# A Minibinder for a Caudoviricetes Tail Terminator

The binder covers a surface of the Caudoviricetes tail terminator made of several β-strands and a neighbouring proline-containing loop. The strands present a mixture of aromatic, aliphatic and charged side chains.

Target sequence: MDRRLQLHEILKALVPNVYFQQPPSNGMTYPCIVYKRDAEDTNHANNSVYRSKKRYQVEVIDRNPDSTIPDAVSKLPFCSFSRFFVVDNLNHDIYNLYF

Starting 77-residue minibinder: NRERDRMPTYRLTVIVPREPGTYVITLPSGYEEWNVRWEEIGDRVRLILEFLAPEPVDEVTVTINGRRYTGRAERIR

Predicted complex (target, then binder):
């Protein structure tokens, strides 16, 4: 089974709208998760636990400042918070995730 | 109506001062941001904003932490 598709199902369990690498052609629906394949981090390449995993950037986008979705993402294995942005009234919580 | 269902996607790259705290970004009306990336370069931050626009555009102006930035919108889809 494709691990990317397994990850997609894990993320869909946290929020109904999940987009991989490209937005939908007809516009965004919030709240959502956008995730993208990311470049390999050389600091992790020497660790055998991480060597079999791929790195993803996972971005939670929600208008609700009290959203519980970021907490749910942060609890995933091999997931660490990276950065926070506000774009219009949307909160962007961004994580690095190895899967 | 069907043309609204096919919103083009663009990328804007902006270099801003490195500042403590949260970057607050405002896009033009009708734009939908879906991805924010960044790279810290010394005392600057390169922000990469990817968004859907209601119609084709060549340039876009955004506001970041109260300052206006205008750049070329690079079509990516």
């Amino acid at each position: 089974m494709d691990r990317r598709l397994q990850l997609h199902e894990i993320l869909k369990a946290l929020v109904p709208n999940v987009y991989f690498q490209q937005p939908p052609s007809n516009g965004m629906t919030y709240p959502c998760i956008v995730y993208k394949r990311d470049a390999e981090d050389t600091n992790h390449a020497n660790n055998s636990v991480y060597r079999s995993k791929k790195r993803y950037q996972v971005e939670v986008i929600d208008r609700n400042p009290d959203s519980t979705i970021p907490d749910a993402v942060s609890k995933l294995p091999f997931c660490s918070f990276s950065r926070f942005f506000v774009v219009d009234n949307l909160n962007h919580d961004i994580y690095n995730l190895y899967f | 109506n069907r043309e609204r269902d096919r919103m083009p996607t663009y990328r804007l790259t902006v270099i801003v001062p490195r500042e403590p705290g949260t970057y607050v970004i405002t896009l033009p009306s009708g734009y939908e941001e879906w991805n924010v990336r960044w790279e810290e370069i010394g005392d600057r931050v390169r922000l990469i904003l990817e968004f859907l626009a209601p119609e084709p555009v060549d340039e876009v102006t955004v506001t970041i932490n109260g300052r206006r930035y205008t750049g070329r919108a690079e079509r990516i889809r």

All structures and binding effects described here are computed rather than measured. Each variant is made from, and compared with, the best design so far, called the current lead.

## The Phe85 patch and the proline loop of the target

Owing to W38E, the complex is predicted to weaken greatly. Trp38, in the binder's third strand, lies against target Ser82, Arg83, Phe85 and Ile94, whereas the glutamate variant cannot be placed reliably on the target. In this background, the broad indole ring probably supplies packing that a short, charged side chain cannot replace.

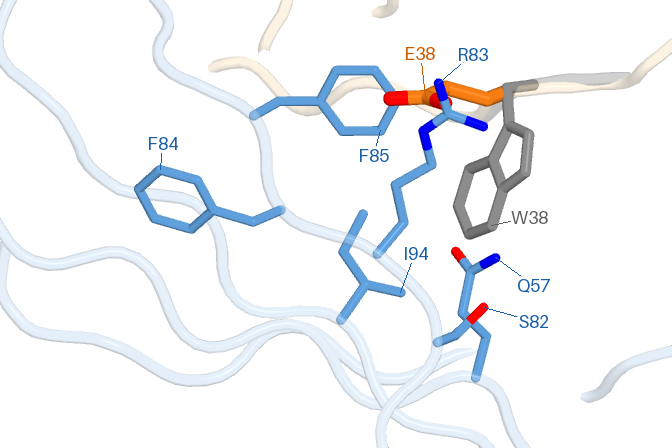
W38E laid onto the earlier pose, with the old side chain gray, the new one orange, and target residues including Arg83, Phe85 and Ile94 blue. Here and below, any dashes link polar atoms that lie close in one sampled model; the text follows the consensus of the predictions, so the two can differ.

For the T9R variant, predicted binding to the target improves. Thr9, in the binder's first strand, only grazes target Pro23. The longer arginine rests against target Gln22 and hydrogen bonds to the Pro23 backbone, so its reach plausibly explains the gain. Nearby, binder Trp34 trades packing on target Gln21 for a hydrogen bond to its backbone. This variant becomes the current lead.

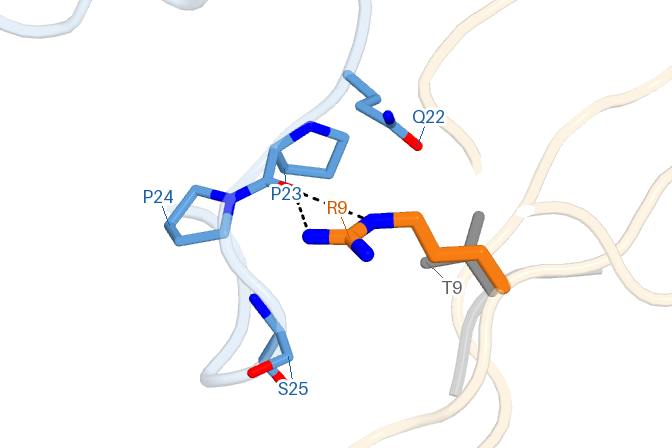
T9R beside target Gln22, Pro23, Pro24 and Ser25.

## The strand edge and the adjoining sheet

For Y23R/L27Y/E33D, predicted binding is far lower. In the current lead, binder loop residue Tyr23 covers target Arg83 and Phe85 and pairs its backbone with target Val86. Binder Leu27 meets target Asp88, and binder Glu33 hydrogen bonds to target His92. The variant has no dependable binding mode. An arginine near target Arg83 may be repelled, but the three effects cannot be separated.

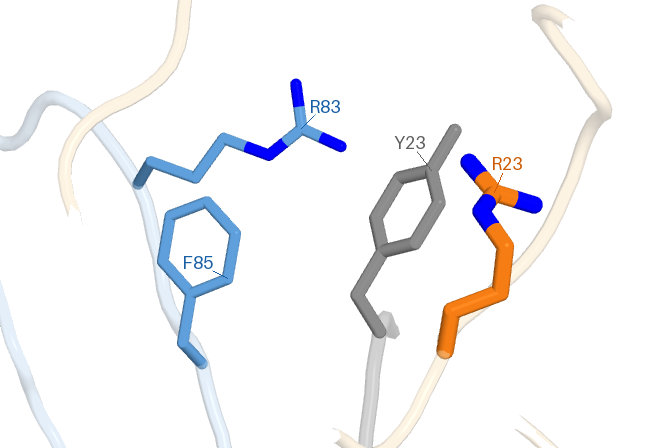
Y23R overlaid on the earlier pose, near target Arg83 and Phe85.

Here N35E sharply lowers predicted binding. Asn35, in the loop after the binder's second strand, hydrogen bonds to target Gln57 and Glu59, while the variant's position is uncertain. An amide can donate hydrogen bonds and a carboxylate cannot, so glutamate probably replaces a useful interaction with repulsion from Glu59.

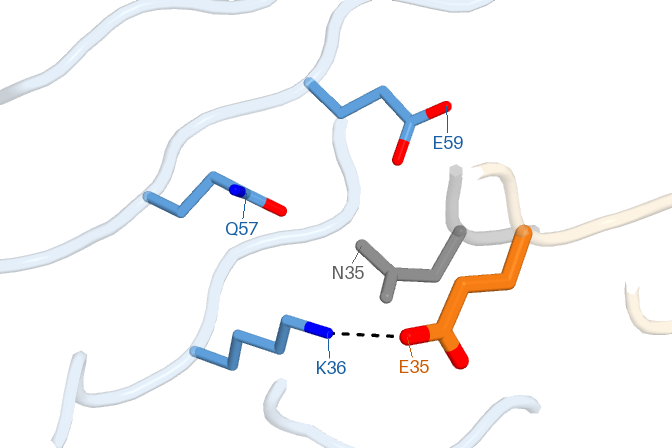
N35E with target Lys36, Gln57 and Glu59.

Owing to W38V, the modelled complex weakens severely. The binder loses the ring that covers target Arg83 and Phe85, and no convincing arrangement emerges. Valine is nonpolar but small, which suggests that hydrophobicity alone cannot stand in for tryptophan here.

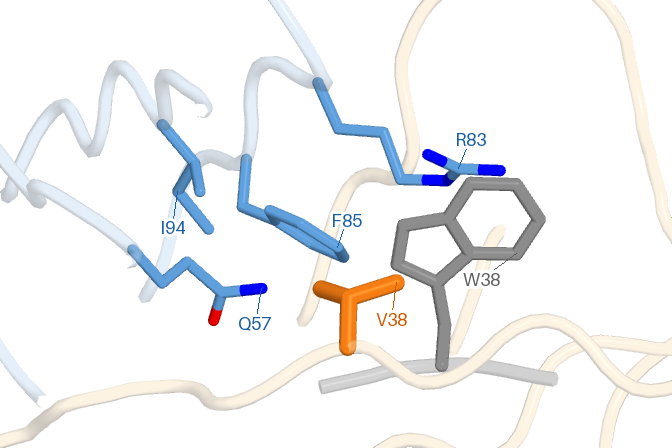
W38V among target Gln57, Arg83, Phe85 and Ile94.

## The Met28 patch and the Arg83 flank of the target

For the W34V variant, predicted binding deteriorates greatly. Trp34, in the binder's second strand, nestles against target Gln22, Pro23, Met28 and Val34 and hydrogen bonds to the Gln21 backbone. The replacement valine touches target Val87 instead, and binder Met7 and Arg9 lose their hydrogen bonds to the proline loop. The indole thus appears to hold this side of the interface in register.

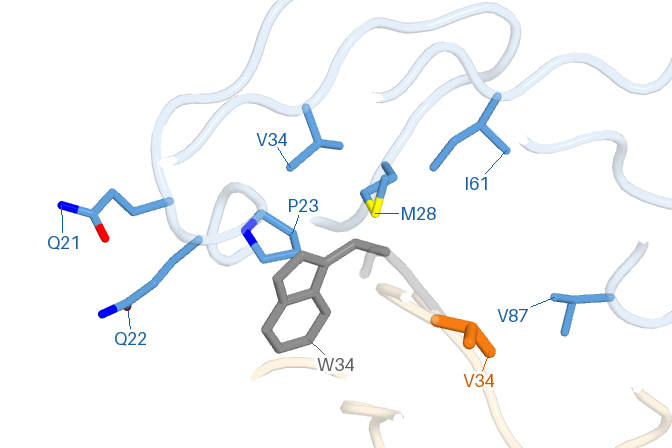
W34V with target Pro23, Met28, Val34 and Val87.

For W34I, expected binding is far lower. The tryptophan's contacts around target Pro23 and Met28 give way to an ill-defined complex. Although larger than valine, isoleucine also lacks a flat ring and a side-chain hydrogen-bond donor, which may account for the loss.

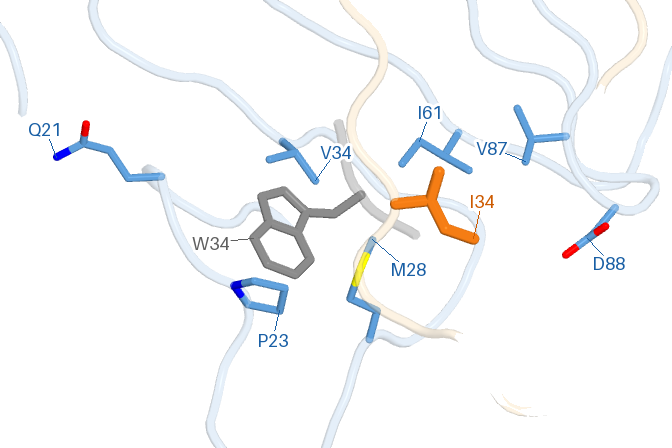
W34I with target Pro23, Met28, Ile61 and Val87.

Here E40Y greatly lowers computed binding. Glu40, in the binder's third strand, forms a salt bridge with target Arg83 in the starting design but scarcely reaches it in the current lead. The tyrosine variant cannot be positioned with confidence. Longer-range charge attraction may matter, but the contacts do not explain so large an effect.

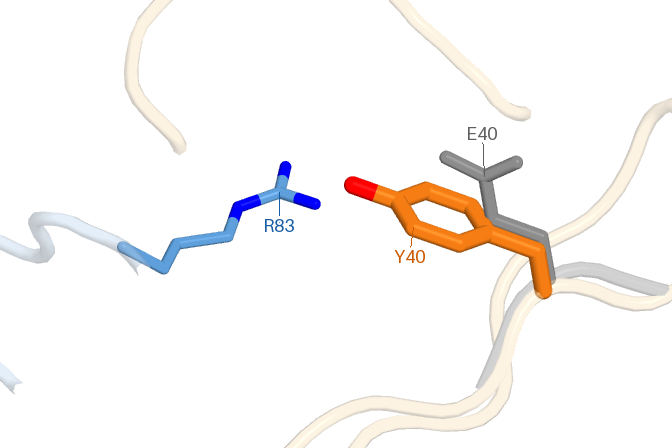
E40Y overlaid on the earlier pose, beside target Arg83.

Owing to W34H, the complex is expected to weaken drastically. No reliable pose replaces the one in which tryptophan spans target Pro23, Met28 and Val34. Histidine is aromatic and can donate a hydrogen bond, but its ring is probably too small and polar for this patch.

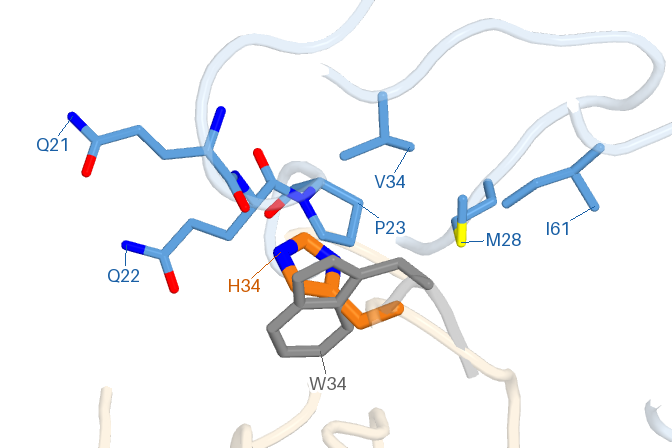
W34H overlaid on the earlier pose, near target Gln21, Pro23 and Met28.

For the W34R variant, modelled binding deteriorates severely, and the binder's placement is again unresolved. Arginine offers length, but would bring a charge to the largely nonpolar surface around target Pro23 and Met28. Taken together, these substitutions suggest that the site rewards size, flatness and hydrophobicity in combination.

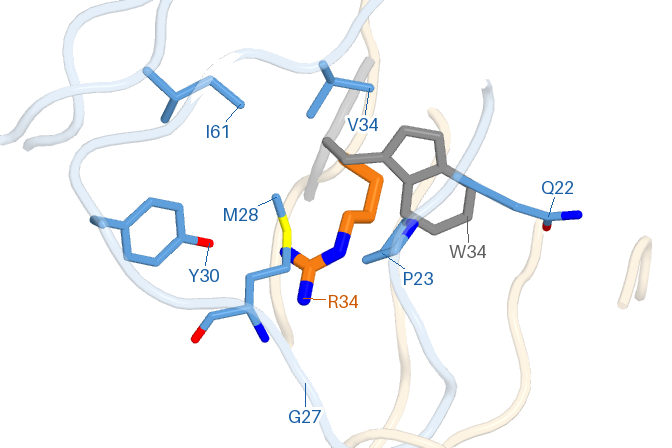
W34R overlaid on the earlier pose, near target Pro23, Met28 and Tyr30.

## The surface around target Val87 and Phe85

For E33L, predicted binding is higher. Glu33, in the binder's second strand, touches target Val87 and hydrogen bonds to His92, but sits near the like charge of target Glu59. Leucine keeps only the Val87 contact. Removing the charge apparently repays the loss of a hydrogen bond. E33L joins T9R in the current lead.

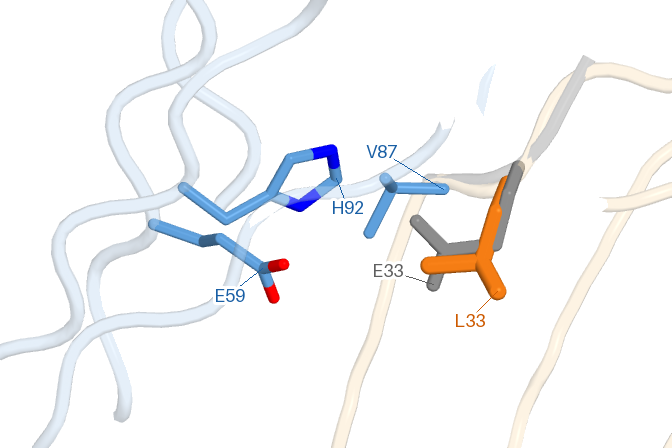
E33L with target Glu59, Val87 and His92.

Here I25H/T26K/W38K greatly lowers expected binding. In the current lead, binder loop residue Ile25 leans on target Val87 and makes backbone hydrogen bonds with Val86 and Asp88, while binder Thr26 hardly engages the target. The variant yields no trustworthy pose. Histidine may disturb the strand pairing, and lysine at binder position 38 would trade ring packing for a positive charge beside target Arg83, but no single cause is isolated.

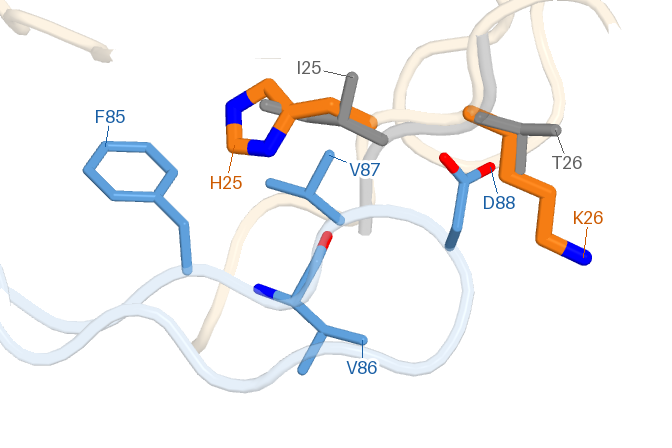
I25H and T26K overlaid on the earlier pose, along target Phe85 to Asp88.

Owing to W38E, now in the T9R/E33L background, the predicted complex weakens greatly. Without tryptophan against target Ser82, Arg83, Phe85 and Ile94, the binder has no well-defined position. Leucine at binder position 33 does not compensate.

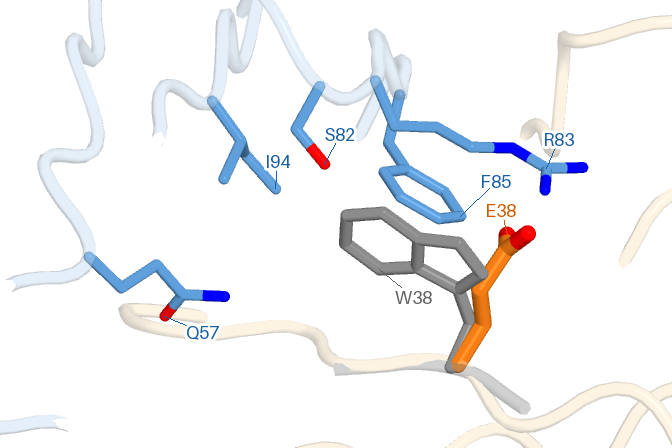
W38E overlaid on the earlier pose, near target Ser82, Arg83, Phe85 and Ile94.

For the L33A variant, computed binding improves. Leucine rests on target Val87, whereas alanine only brushes that residue and its neighbours, and binder Leu27 now packs against Val87. A small, neutral side chain may let the surrounding residues settle while still avoiding repulsion from target Glu59. The current lead becomes T9R/E33A, written relative to the start.

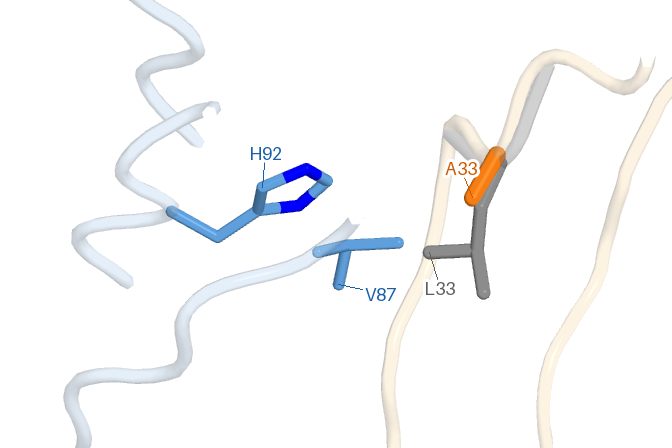
L33A beside target Val87 and His92.

## The target loop from Pro23 to Tyr30

For E32R, predicted binding is about steady. Glu32, in the binder's second strand, hydrogen bonds to the backbone of target Met28. Arginine also bonds there and adds packing against target Met28 and Tyr30. The added contact brings no clear benefit, perhaps because ordering a flexible side chain has a cost, and the mutation is not kept.

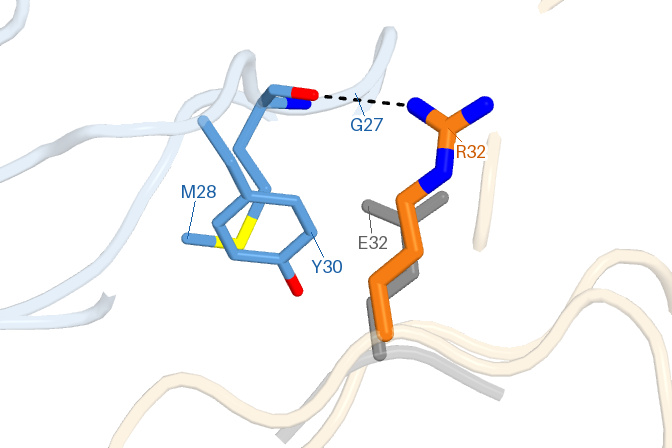
E32R with target Gly27, Met28 and Tyr30.

Here L52Y lowers modelled binding. Leu52, in the binder's fourth strand, sits against target Pro23 and Gly27. Tyrosine extends this contact to target Pro24, Ser25 and Met28 and hydrogen bonds to the backbones of both prolines. These contacts do not explain the decline, though crowding or the cost of removing water from the hydroxyl might. Leucine stays.

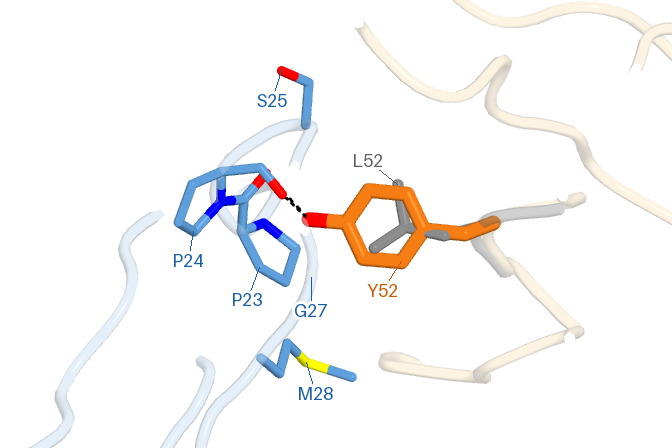
L52Y against target Pro23, Pro24, Ser25, Gly27 and Met28.

## The polar centre and its two flanks

Owing to A33L/N35D/R37T, the computed complex weakens severely, with no credible pose. In the current lead, binder Asn35 hydrogen bonds to target Lys36, Gln57 and Glu59, and binder Arg37 lies near the like charge of Lys36. Threonine should relieve that repulsion, but aspartate would put an acid beside Glu59, and A33L reverses a favorable change. The resemblance to N35E is suggestive, although N35D is not tested alone.

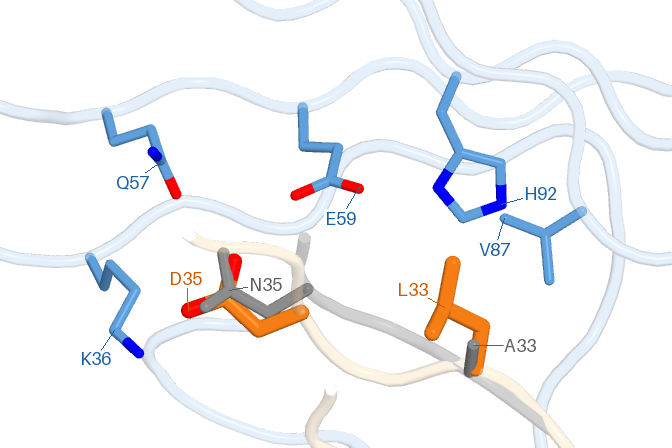
A33L and N35D overlaid on the earlier pose, near target Lys36, Glu59 and Val87.

For the V24T/E32Q/W38E variant, predicted binding improves. Binder loop residue Thr24 touches target Val86, as valine does. Binder Gln32 retains the bond to the target Met28 backbone, adds packing on Gly27, Met28 and Tyr30, and hydrogen bonds to Tyr30. Binder Glu38 gives up target Ser82 and Ile94, but lies against Arg83 and Phe85 and forms a salt bridge with Arg83. Between these flanks, binder Asn35 loses its side-chain bonds to target Gln57 and Glu59 and reaches Glu59 through its backbone.

All three mutations enter the current lead, even though W38E alone is strongly unfavorable in earlier backgrounds. Glutamate may become acceptable when other residues hold the binder in place, but that support could come from binder Thr24, Gln32, the previously adopted Ala33, or a combination.

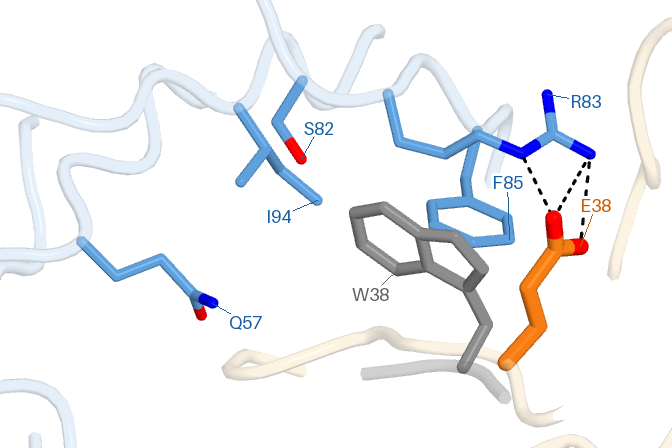
W38E with target Gln57, Ser82, Arg83, Phe85 and Ile94.

For Y23E/R37L/L47V, expected binding is far lower. Binder Glu23 keeps the tyrosine's contact with target Phe85 and its backbone pairing with Val86, while binder positions 37 and 47 make little contact before or after. Elsewhere, binder Gln32 loses its packing on target Tyr30 and binder Val36 leaves target His92, although binder Glu50 gains a salt bridge with target Lys36. These shifts do not clearly explain the large decline or identify its source. The current lead is unchanged.

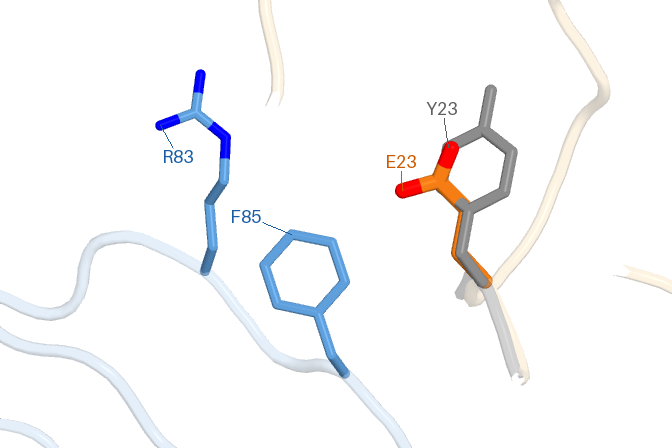
Y23E beside target Arg83 and Phe85.

## The whole interface

The best design carries T9R/V24T/E32Q/E33A/W38E and is predicted to bind far better than the starting design.

Final sequence: NRERDRMPRYRLTVIVPREPGTYTITLPSGYQAWNVREEEIGDRVRLILEFLAPEPVDEVTVTINGRRYTGRAERIR

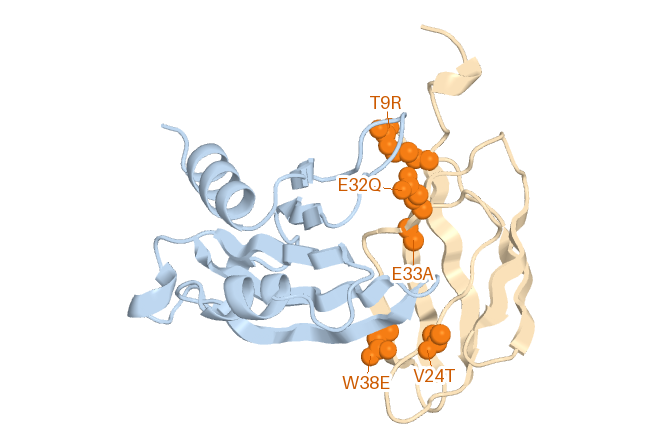
The final complex, with the target pale blue, the binder pale orange, and side chains that differ from the start as orange spheres.

The predictions favor a binder that holds both flanks of this surface. At the target's proline loop, they favor tryptophan at binder position 34 over every alternative tried, along with an arginine at 9 that reaches the backbone and leucine rather than tyrosine at 52. Glutamine at binder position 32 fits against target Met28 and Tyr30, though its individual contribution is unknown.

On the other flank, the backbones of binder Tyr23 and Ile25 pair with the target's strand edge while their side chains cover target Phe85 and Val87. Binder position 38 is best served by tryptophan in the earlier backgrounds, and a glutamate paired with target Arg83 is favored only in the final combination. Glutamate is also preferred to tyrosine at binder position 40.

Between the flanks, the predictions favor a small, neutral residue at binder position 33 and asparagine at 35. They argue against placing acids near target Glu59, removing a large aromatic side chain without support elsewhere, and assuming that more contacts mean tighter predicted binding.